Q: The target is translation initiation factor IF-3 from Pseudomonadota: MGDCNISTPDNKQNRKNQEIRVPRVRVIGSDGEMVGVLSRDEALAKAEEEGLDLVEIQPQADPPVCKIMDFGKFKFEQQKMANEAKKKTKQVE

The starting antibody Fv, numbered sequentially along each chain, is: VH: QVQLVQSGAEVKKPGASVKVSCKASGYTFTSLYISWVRQAPGQGLEWMGWIDPEDGTTNYAQKLQGRVTMTTDTSTSTAYMELRSLRSDDTAVYYCARLEFGHKFALDLWGRGTLVTVSS VL: DIQMTQSPSSVSASVGDRVTITCRASQGIDKELAWYQQKPGKAPKLLIYAASKLQSGVPSRFSGSGSGTDFTLTISSLQPEDFATYYCQQNLKSPLTFGGGTKVEIK

Structure prediction before any mutation:
Amino acid sequence: MGDCNISTPDNKQNRKNQEIRVPRVRVIGSDGEMVGVLSRDEALAKAEEEGLDLVEIQPQADPPVCKIMDFGKFKFEQQKMANEAKKKTKQVE
Amino acid sequence: QVQLVQSGAEVKKPGASVKVSCKASGYTFTSLYISWVRQAPGQGLEWMGWIDPEDGTTNYAQKLQGRVTMTTDTSTSTAYMELRSLRSDDTAVYYCARLEFGHKFALDLWGRGTLVTVSS
Amino acid sequence: DIQMTQSPSSVSASVGDRVTITCRASQGIDKELAWYQQKPGKAPKLLIYAASKLQSGVPSRFSGSGSGTDFTLTISSLQPEDFATYYCQQNLKSPLTFGGGTKVEIK
């Protein structure tokens, strides 16, 4: 059944893996290569073969752009940079 | 204004290294890839590679693999391309260019180029 | 790698002429092709993306067509400022290769 989505956008998280529902995606490989435009299933299989995630980085594109990466590591690094920015704004006591 | 400003011309001897800078302004630096393209005198354009400023991921042209390093400094919105073990046939104008990744999938913004001359 | 073959390598034409430049990919690239204009001593400038879409600020006398392997850039009525070298580039897969260029010269 469909989801009710009445909230305003906040820090939207990237869709990954099975959350990506479009039939075709443009894929950037884990080694930074532009792989091309693949079917959703081909893109998912490529990420799975490497033990990585398929992450939607540009959902508005046609087709959407996805990058094969370790999503957990990506989110960890984003949090680390945000924490470092907070430390810089608070370094004067 | 939206622009890419590159460092000035360089003269190098064979075997040396060169590092060209490319400072972006007027857009969110981490949102789009920076590509590097070179052009030897009287020759066509050669794609060297690109870097994702968001996470530092790079992809290099095979012929340059092992000699080129592309990096970014997001605090200054600056991309760098370093080419090592220079040879005379590396004499070229080196361009940085922004890959518009969401809609155009094309190099829609170019620096003015940096001439690197490699001579004995 | 996808090879991009441009023809002709040069063309000599008069102001007002219709100029057609072709680009052929060694394998299918759908519509993932861009065209650039480069004047002597200047950086390239994007003209056409996605094979046929005109970049903002580019005059309508420029048009692009094609899909798959065969692509065309057309200048419907050549102007003095159009004397330049034109490059195609495929944007489907790395390496993002350029064609060899077509120099448009005044006759």

A: Every structure and effect discussed here comes from computational prediction, not measurement.

Q: Does the VH D52N/VL L92F variant hold the target more tightly?

A: Seemingly not; its predicted grip loosens greatly. VH Asp52 in CDR-H2 forms a salt bridge with target Lys67. Neutral Asn hardly reaches that lysine, and VH Thr57 loses hold of it too. In CDR-L3, Phe at VL 92 keeps leucine's contact with target Gly36 and adds Val37. The lost charge pairing is the likelier cause.

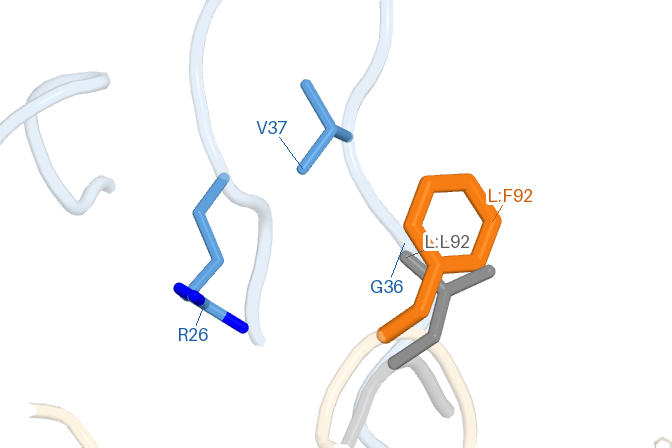
VL L92F beside target Arg26, Gly36 and Val37, with the old side chain gray, the new one orange and the target blue. Each close-up shows one of several predicted models, with close polar atoms joined by dashes; the description keeps to bonds found in a majority of the models.

Q: Is VH H103S/VL L92W likely to strengthen binding?

A: No, it probably weakens it. VH His103 in CDR-H3 rests against target Gln60, while the smaller Ser finds no stable partner. Trp at VL 92 shifts from target Gly36 to Val37. A new salt bridge between VL Asp30 and target Arg24 apparently cannot compensate.

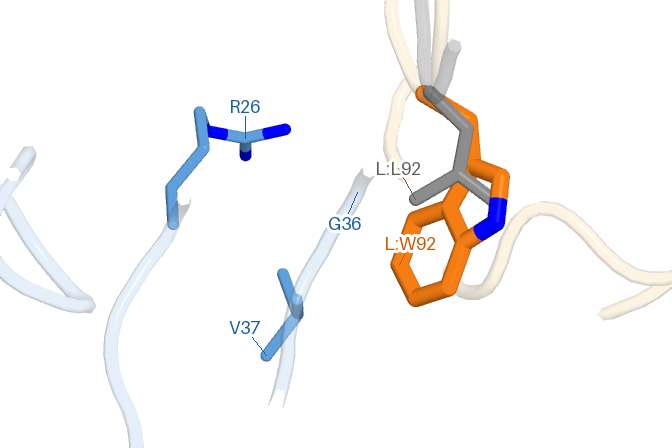
VL L92W near target Arg26, Gly36 and Val37.

Q: Does VH T57A/VL L92Y improve, impair or maintain binding?

A: It likely impairs it severely, leaving no reliable pose. Ala lacks the hydroxyl with which VH Thr57 hydrogen-bonds to target Lys67, and Tyr adds bulk where VL Leu92 meets target Gly36. Either could be responsible.

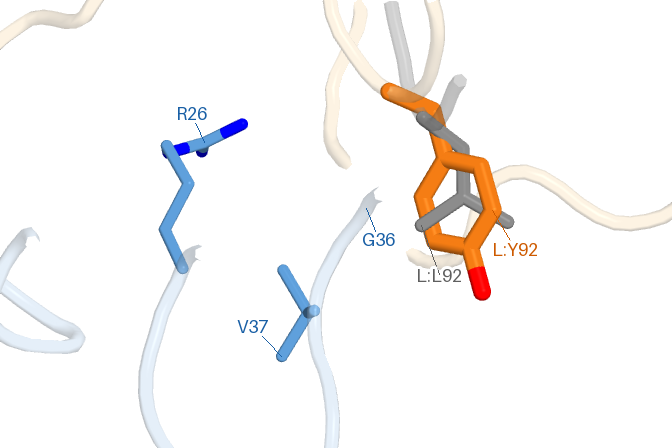
VL L92Y near target Arg26, Gly36 and Val37.

Q: Would ordering VH E54N/VL S94K give me a better binder?

A: No, a much worse one is predicted, with no dependable placement. VH Glu54 only grazes the target's helical Phe74 and Gln78. VL Ser94, however, nestles against target Glu33 and Met34 and hydrogen-bonds to the Met34 backbone, so a long lysine may not fit there.

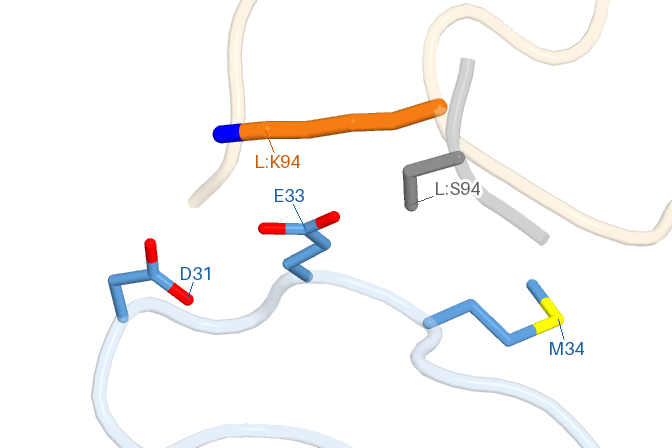
VL S94K near target Asp31, Glu33 and Met34.

Q: Does VH N59H/F105L tighten the grip?

A: Seemingly not; the predicted grip stays similar, so the baseline stands. Like Asn, His at VH 59 in CDR-H2 lies against target Gly32 and Glu33, and it adds a hydrogen bond to the Asp31 backbone. Leu at VH 105 in CDR-H3 keeps phenylalanine's contact with target Arg26 but trades Val65 for Met34. VL Ser94 slips off target Glu33. Gains and losses may cancel.

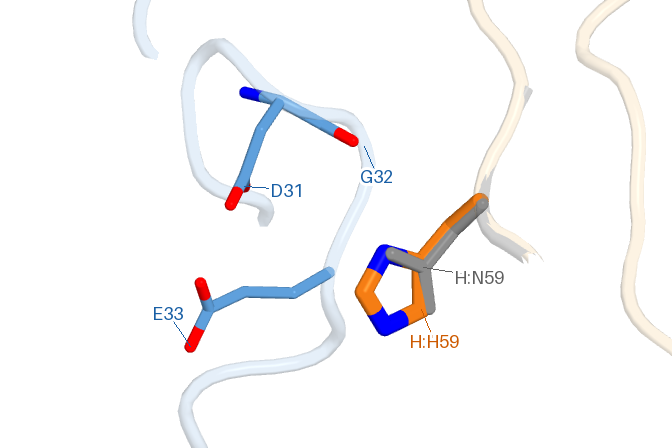
VH N59H near target Asp31, Gly32 and Glu33.

Q: Is VH T57E/VL L96F likely to bind more strongly?

A: No, probably far more weakly, and the modelled pose is uncertain. Glu might seem a good partner for target Lys67, but it is longer than VH Thr57 and brings negative charge near target Asp31. Phe also enlarges VL Leu96, which only brushes target Met34. Their effects cannot be separated.

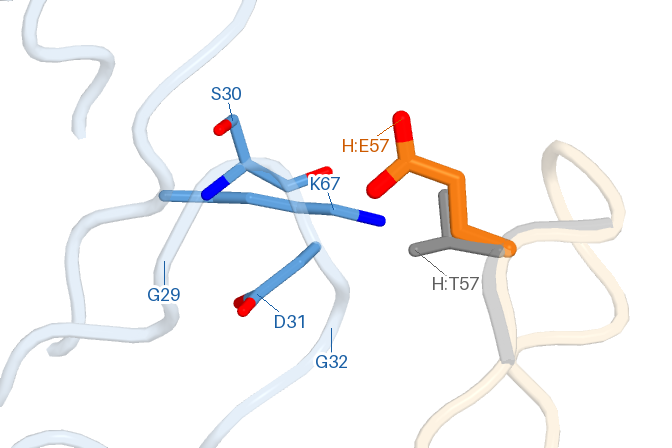
VH T57E, laid onto the earlier design's pose, near target Ser30, Asp31, Gly32 and Lys67.

Q: What is your estimate for VH T57F/G102P?

A: It likely impairs binding greatly, and no trustworthy pose emerges. Phe cannot make VH Thr57's hydrogen bond to target Lys67. Pro may also constrain CDR-H3 where VH Gly102 skims target Gln58, Ala61 and Asp62.

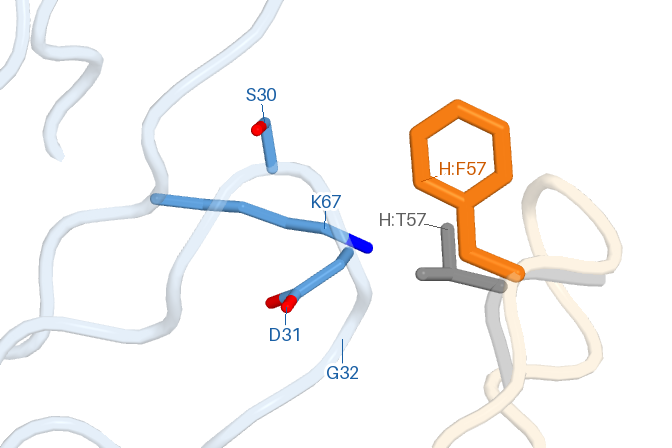
VH T57F near target Ser30, Asp31, Gly32 and Lys67.

Q: Would VH F101Y/VL L92F be a better binder to order?

A: No, it is predicted to be worse. VH Phe101 in CDR-H3 covers the target's hydrophobic strand residues Ile28 and Ile57. The more polar Tyr keeps Ile57 but exchanges Ile28 for Gln58. Phe at VL 92 leaves target Gly36 for Val37. Either shift might cost useful packing.

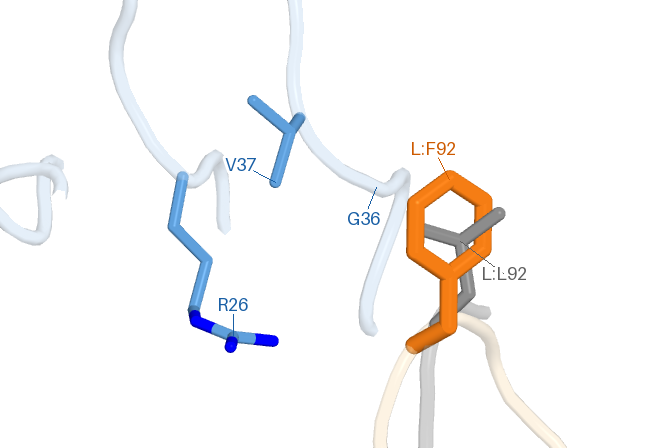
VL L92F near target Arg26, Gly36 and Val37.

Q: Does VH N59R/VL S94T hold on more tightly?

A: Seemingly yes, and the predicted gain makes it the baseline. Arg at VH 59 keeps asparagine's packing on target Gly32 and Glu33 and adds salt bridges to Asp31 and Glu33, a natural match for this acidic loop. Thr at VL 94 gives up target Glu33 but preserves serine's packing and hydrogen bonds at Met34, while VL Lys93 gains target Val35. The salt bridges plausibly help, though neither mutation is tested alone.

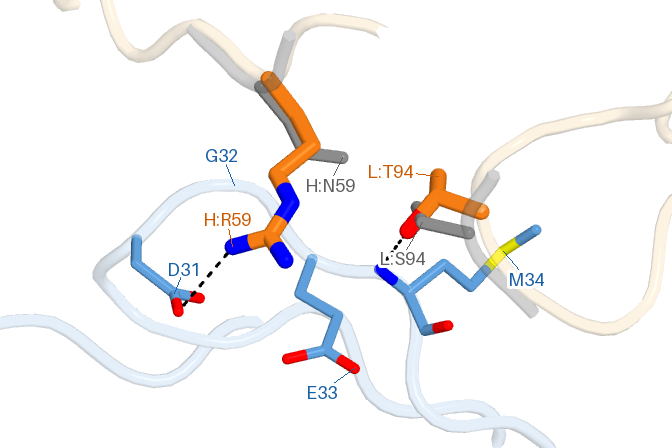
VH N59R and VL S94T near target Asp31, Gly32, Glu33 and Met34.

Q: Is VH R59H/VL L92P likely to strengthen binding?

A: No, it probably weakens it. His at VH 59 still touches the target's acidic loop but forms neither salt bridge. Pro at VL 92 loses leucine's close fit on target Gly36, and neighbouring VL Asn91 loses its backbone hydrogen bond to target Arg26.

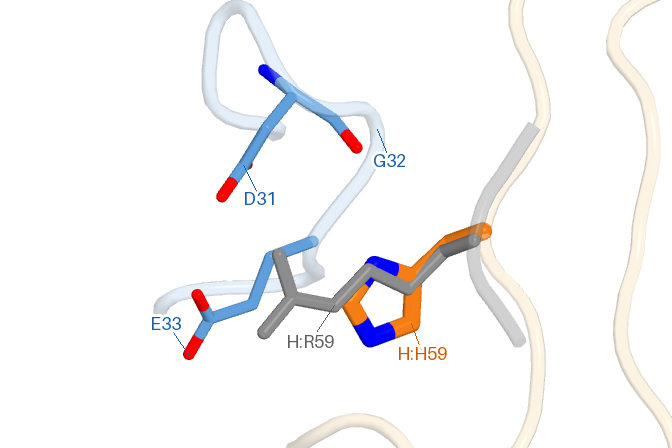
VH R59H near target Asp31, Gly32 and Glu33.

Q: Does VH R59L/F105D improve, impair or maintain binding?

A: It likely impairs it badly, with no credible pose. Leu removes the charge that pairs VH Arg59 with target Asp31 and Glu33. Asp removes the VH Phe105 ring from target Arg26 and Met34. Losing both may be too much.

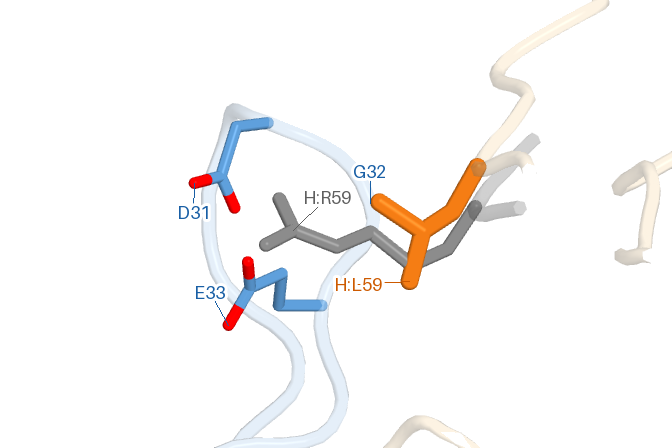
VH R59L near target Asp31, Gly32 and Glu33.

Q: Would ordering VH F101L/H103I get me a better binder?

A: Yes, by prediction, and it becomes the baseline. In the preceding baseline, VH Phe101 contacts target Ile57, Gln58 and Val65; Leu keeps only Gln58. VH His103 has no lasting contact there, and Ile only brushes target Gln60. VH Trp50 gains target Ile28, but the contacts do not clearly explain the improvement.

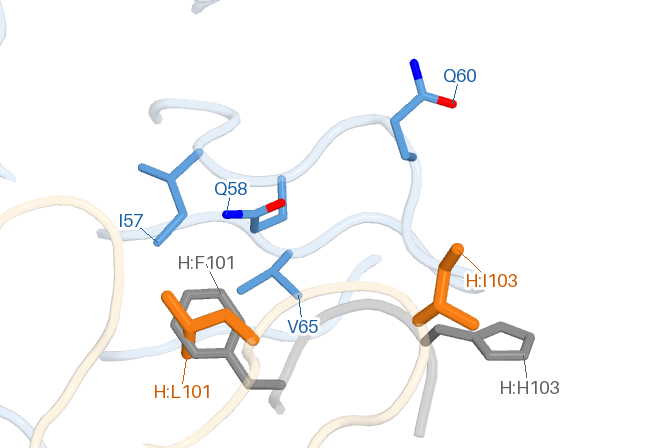
VH F101L and H103I near target Ile57, Gln58, Gln60 and Val65.

Q: Does VH E54K/K104P grip the target more tightly?

A: Seemingly yes; the predicted grip improves, and both mutations join the baseline. At VH 54, Lys lies against target Phe74, as Glu does in the preceding baseline. Neither Lys nor Pro at VH 104 makes a steady contact. The contacts leave the gain unexplained, though Lys may suit the aromatic ring and Pro may stiffen CDR-H3.

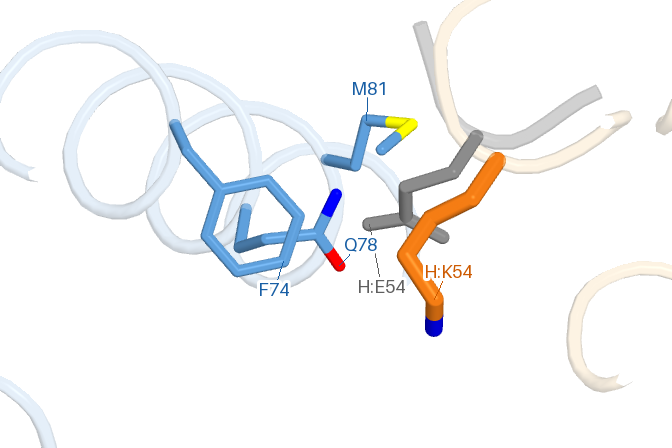
VH E54K near target Phe74, Gln78 and Met81.

Q: Is VL L92I/L96F likely to strengthen binding?

A: No, it probably weakens it. Phe at VL 96 reaches target Met34 better than Leu does, but Ile at VL 92 no longer sits snugly on target Gly36. Branching nearer the backbone may suit that strand less well.

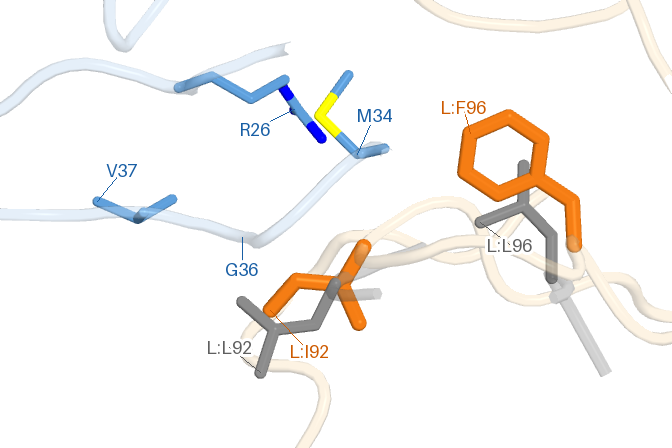
VL L92I and L96F near target Arg26, Met34, Gly36 and Val37.

Q: How do you expect VH K54H/F105D to affect binding?

A: It likely impairs it. His at VH 54 keeps target Phe74 and adds Met81. Asp at VH 105 gains a salt bridge to target Arg26 but gives up phenylalanine's packing on Arg26, Met34 and Val65. VH Trp50 also loses target Ile28, as VH Leu101 moves from target Gln58 to Ile28 and Val65. A charge pair may be a poor substitute for that hydrophobic cover.

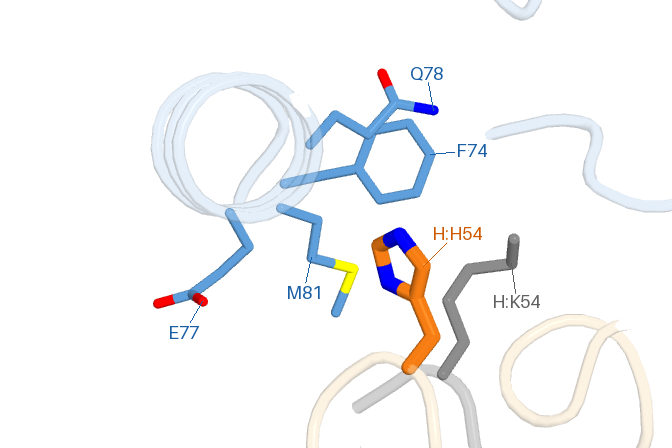
VH K54H near target Phe74, Glu77, Gln78 and Met81.

Q: Would VH D52N/K54D give me a better binder?

A: No, a worse one is expected. Asn at VH 52 again forfeits the salt bridge to target Lys67, and VH Thr57 again lets go of that lysine. The short Asp at VH 54 loses target Phe74 and only grazes Met81.

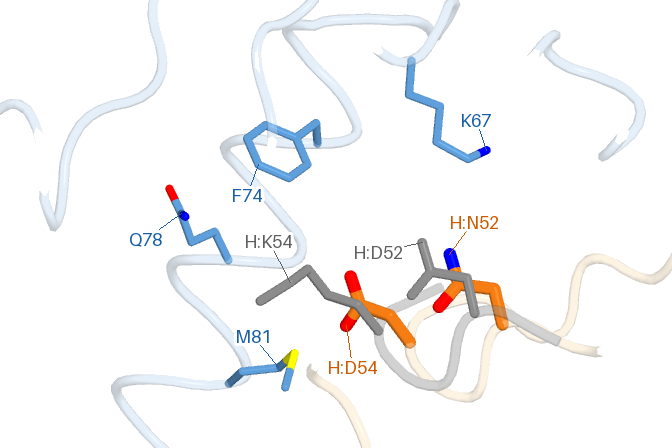
VH K54D and D52N near target Lys67, Phe74, Gln78 and Met81.

Q: Which design is best overall?

A: The one carrying VH E54K/N59R/F101L/H103I/K104P and VL S94T, predicted to bind far better than the start, with a confidently modelled interface: VH: QVQLVQSGAEVKKPGASVKVSCKASGYTFTSLYISWVRQAPGQGLEWMGWIDPKDGTTRYAQKLQGRVTMTTDTSTSTAYMELRSLRSDDTAVYYCARLELGIPFALDLWGRGTLVTVSS VL: DIQMTQSPSSVSASVGDRVTITCRASQGIDKELAWYQQKPGKAPKLLIYAASKLQSGVPSRFSGSGSGTDFTLTISSLQPEDFATYYCQQNLKTPLTFGGGTKVEIK

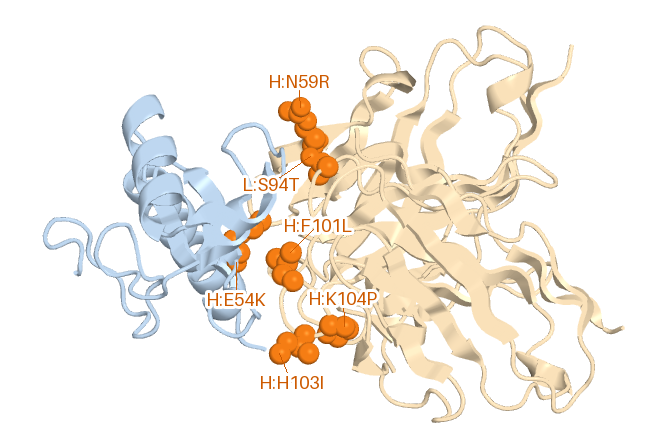
The final complex, with the target pale blue, the binder pale orange and side chains changed from the start as orange spheres.

Q: What does this target want from a binder?

A: The predictions favor matched charges in CDR-H2: VH Asp52 and Asp55, supported by Thr57, around target Lys67, and VH Arg59 against target Asp31 and Glu33. They favor hydrophobic cover from VH Trp50 on target Ile28 and Met34, and from VH Phe105 on target Arg26, Met34 and Val65, where Leu also seems tolerable. VL Glu32 pairs with target Arg26, VL Leu92 fits over target Gly36, and a small hydroxyl residue at VL 94 holds the target's Met34 backbone. VH Lys54, Leu101, Ile103 and Pro104 are favored for less clear reasons.

They argue against neutralizing VH Asp52, replacing VH Thr57 or VL Leu92, giving up VH Arg59, or putting Asp at VH 105, Lys at VL 94 or Phe at VL 96. Because every variant pairs mutations, each single-position preference remains an inference.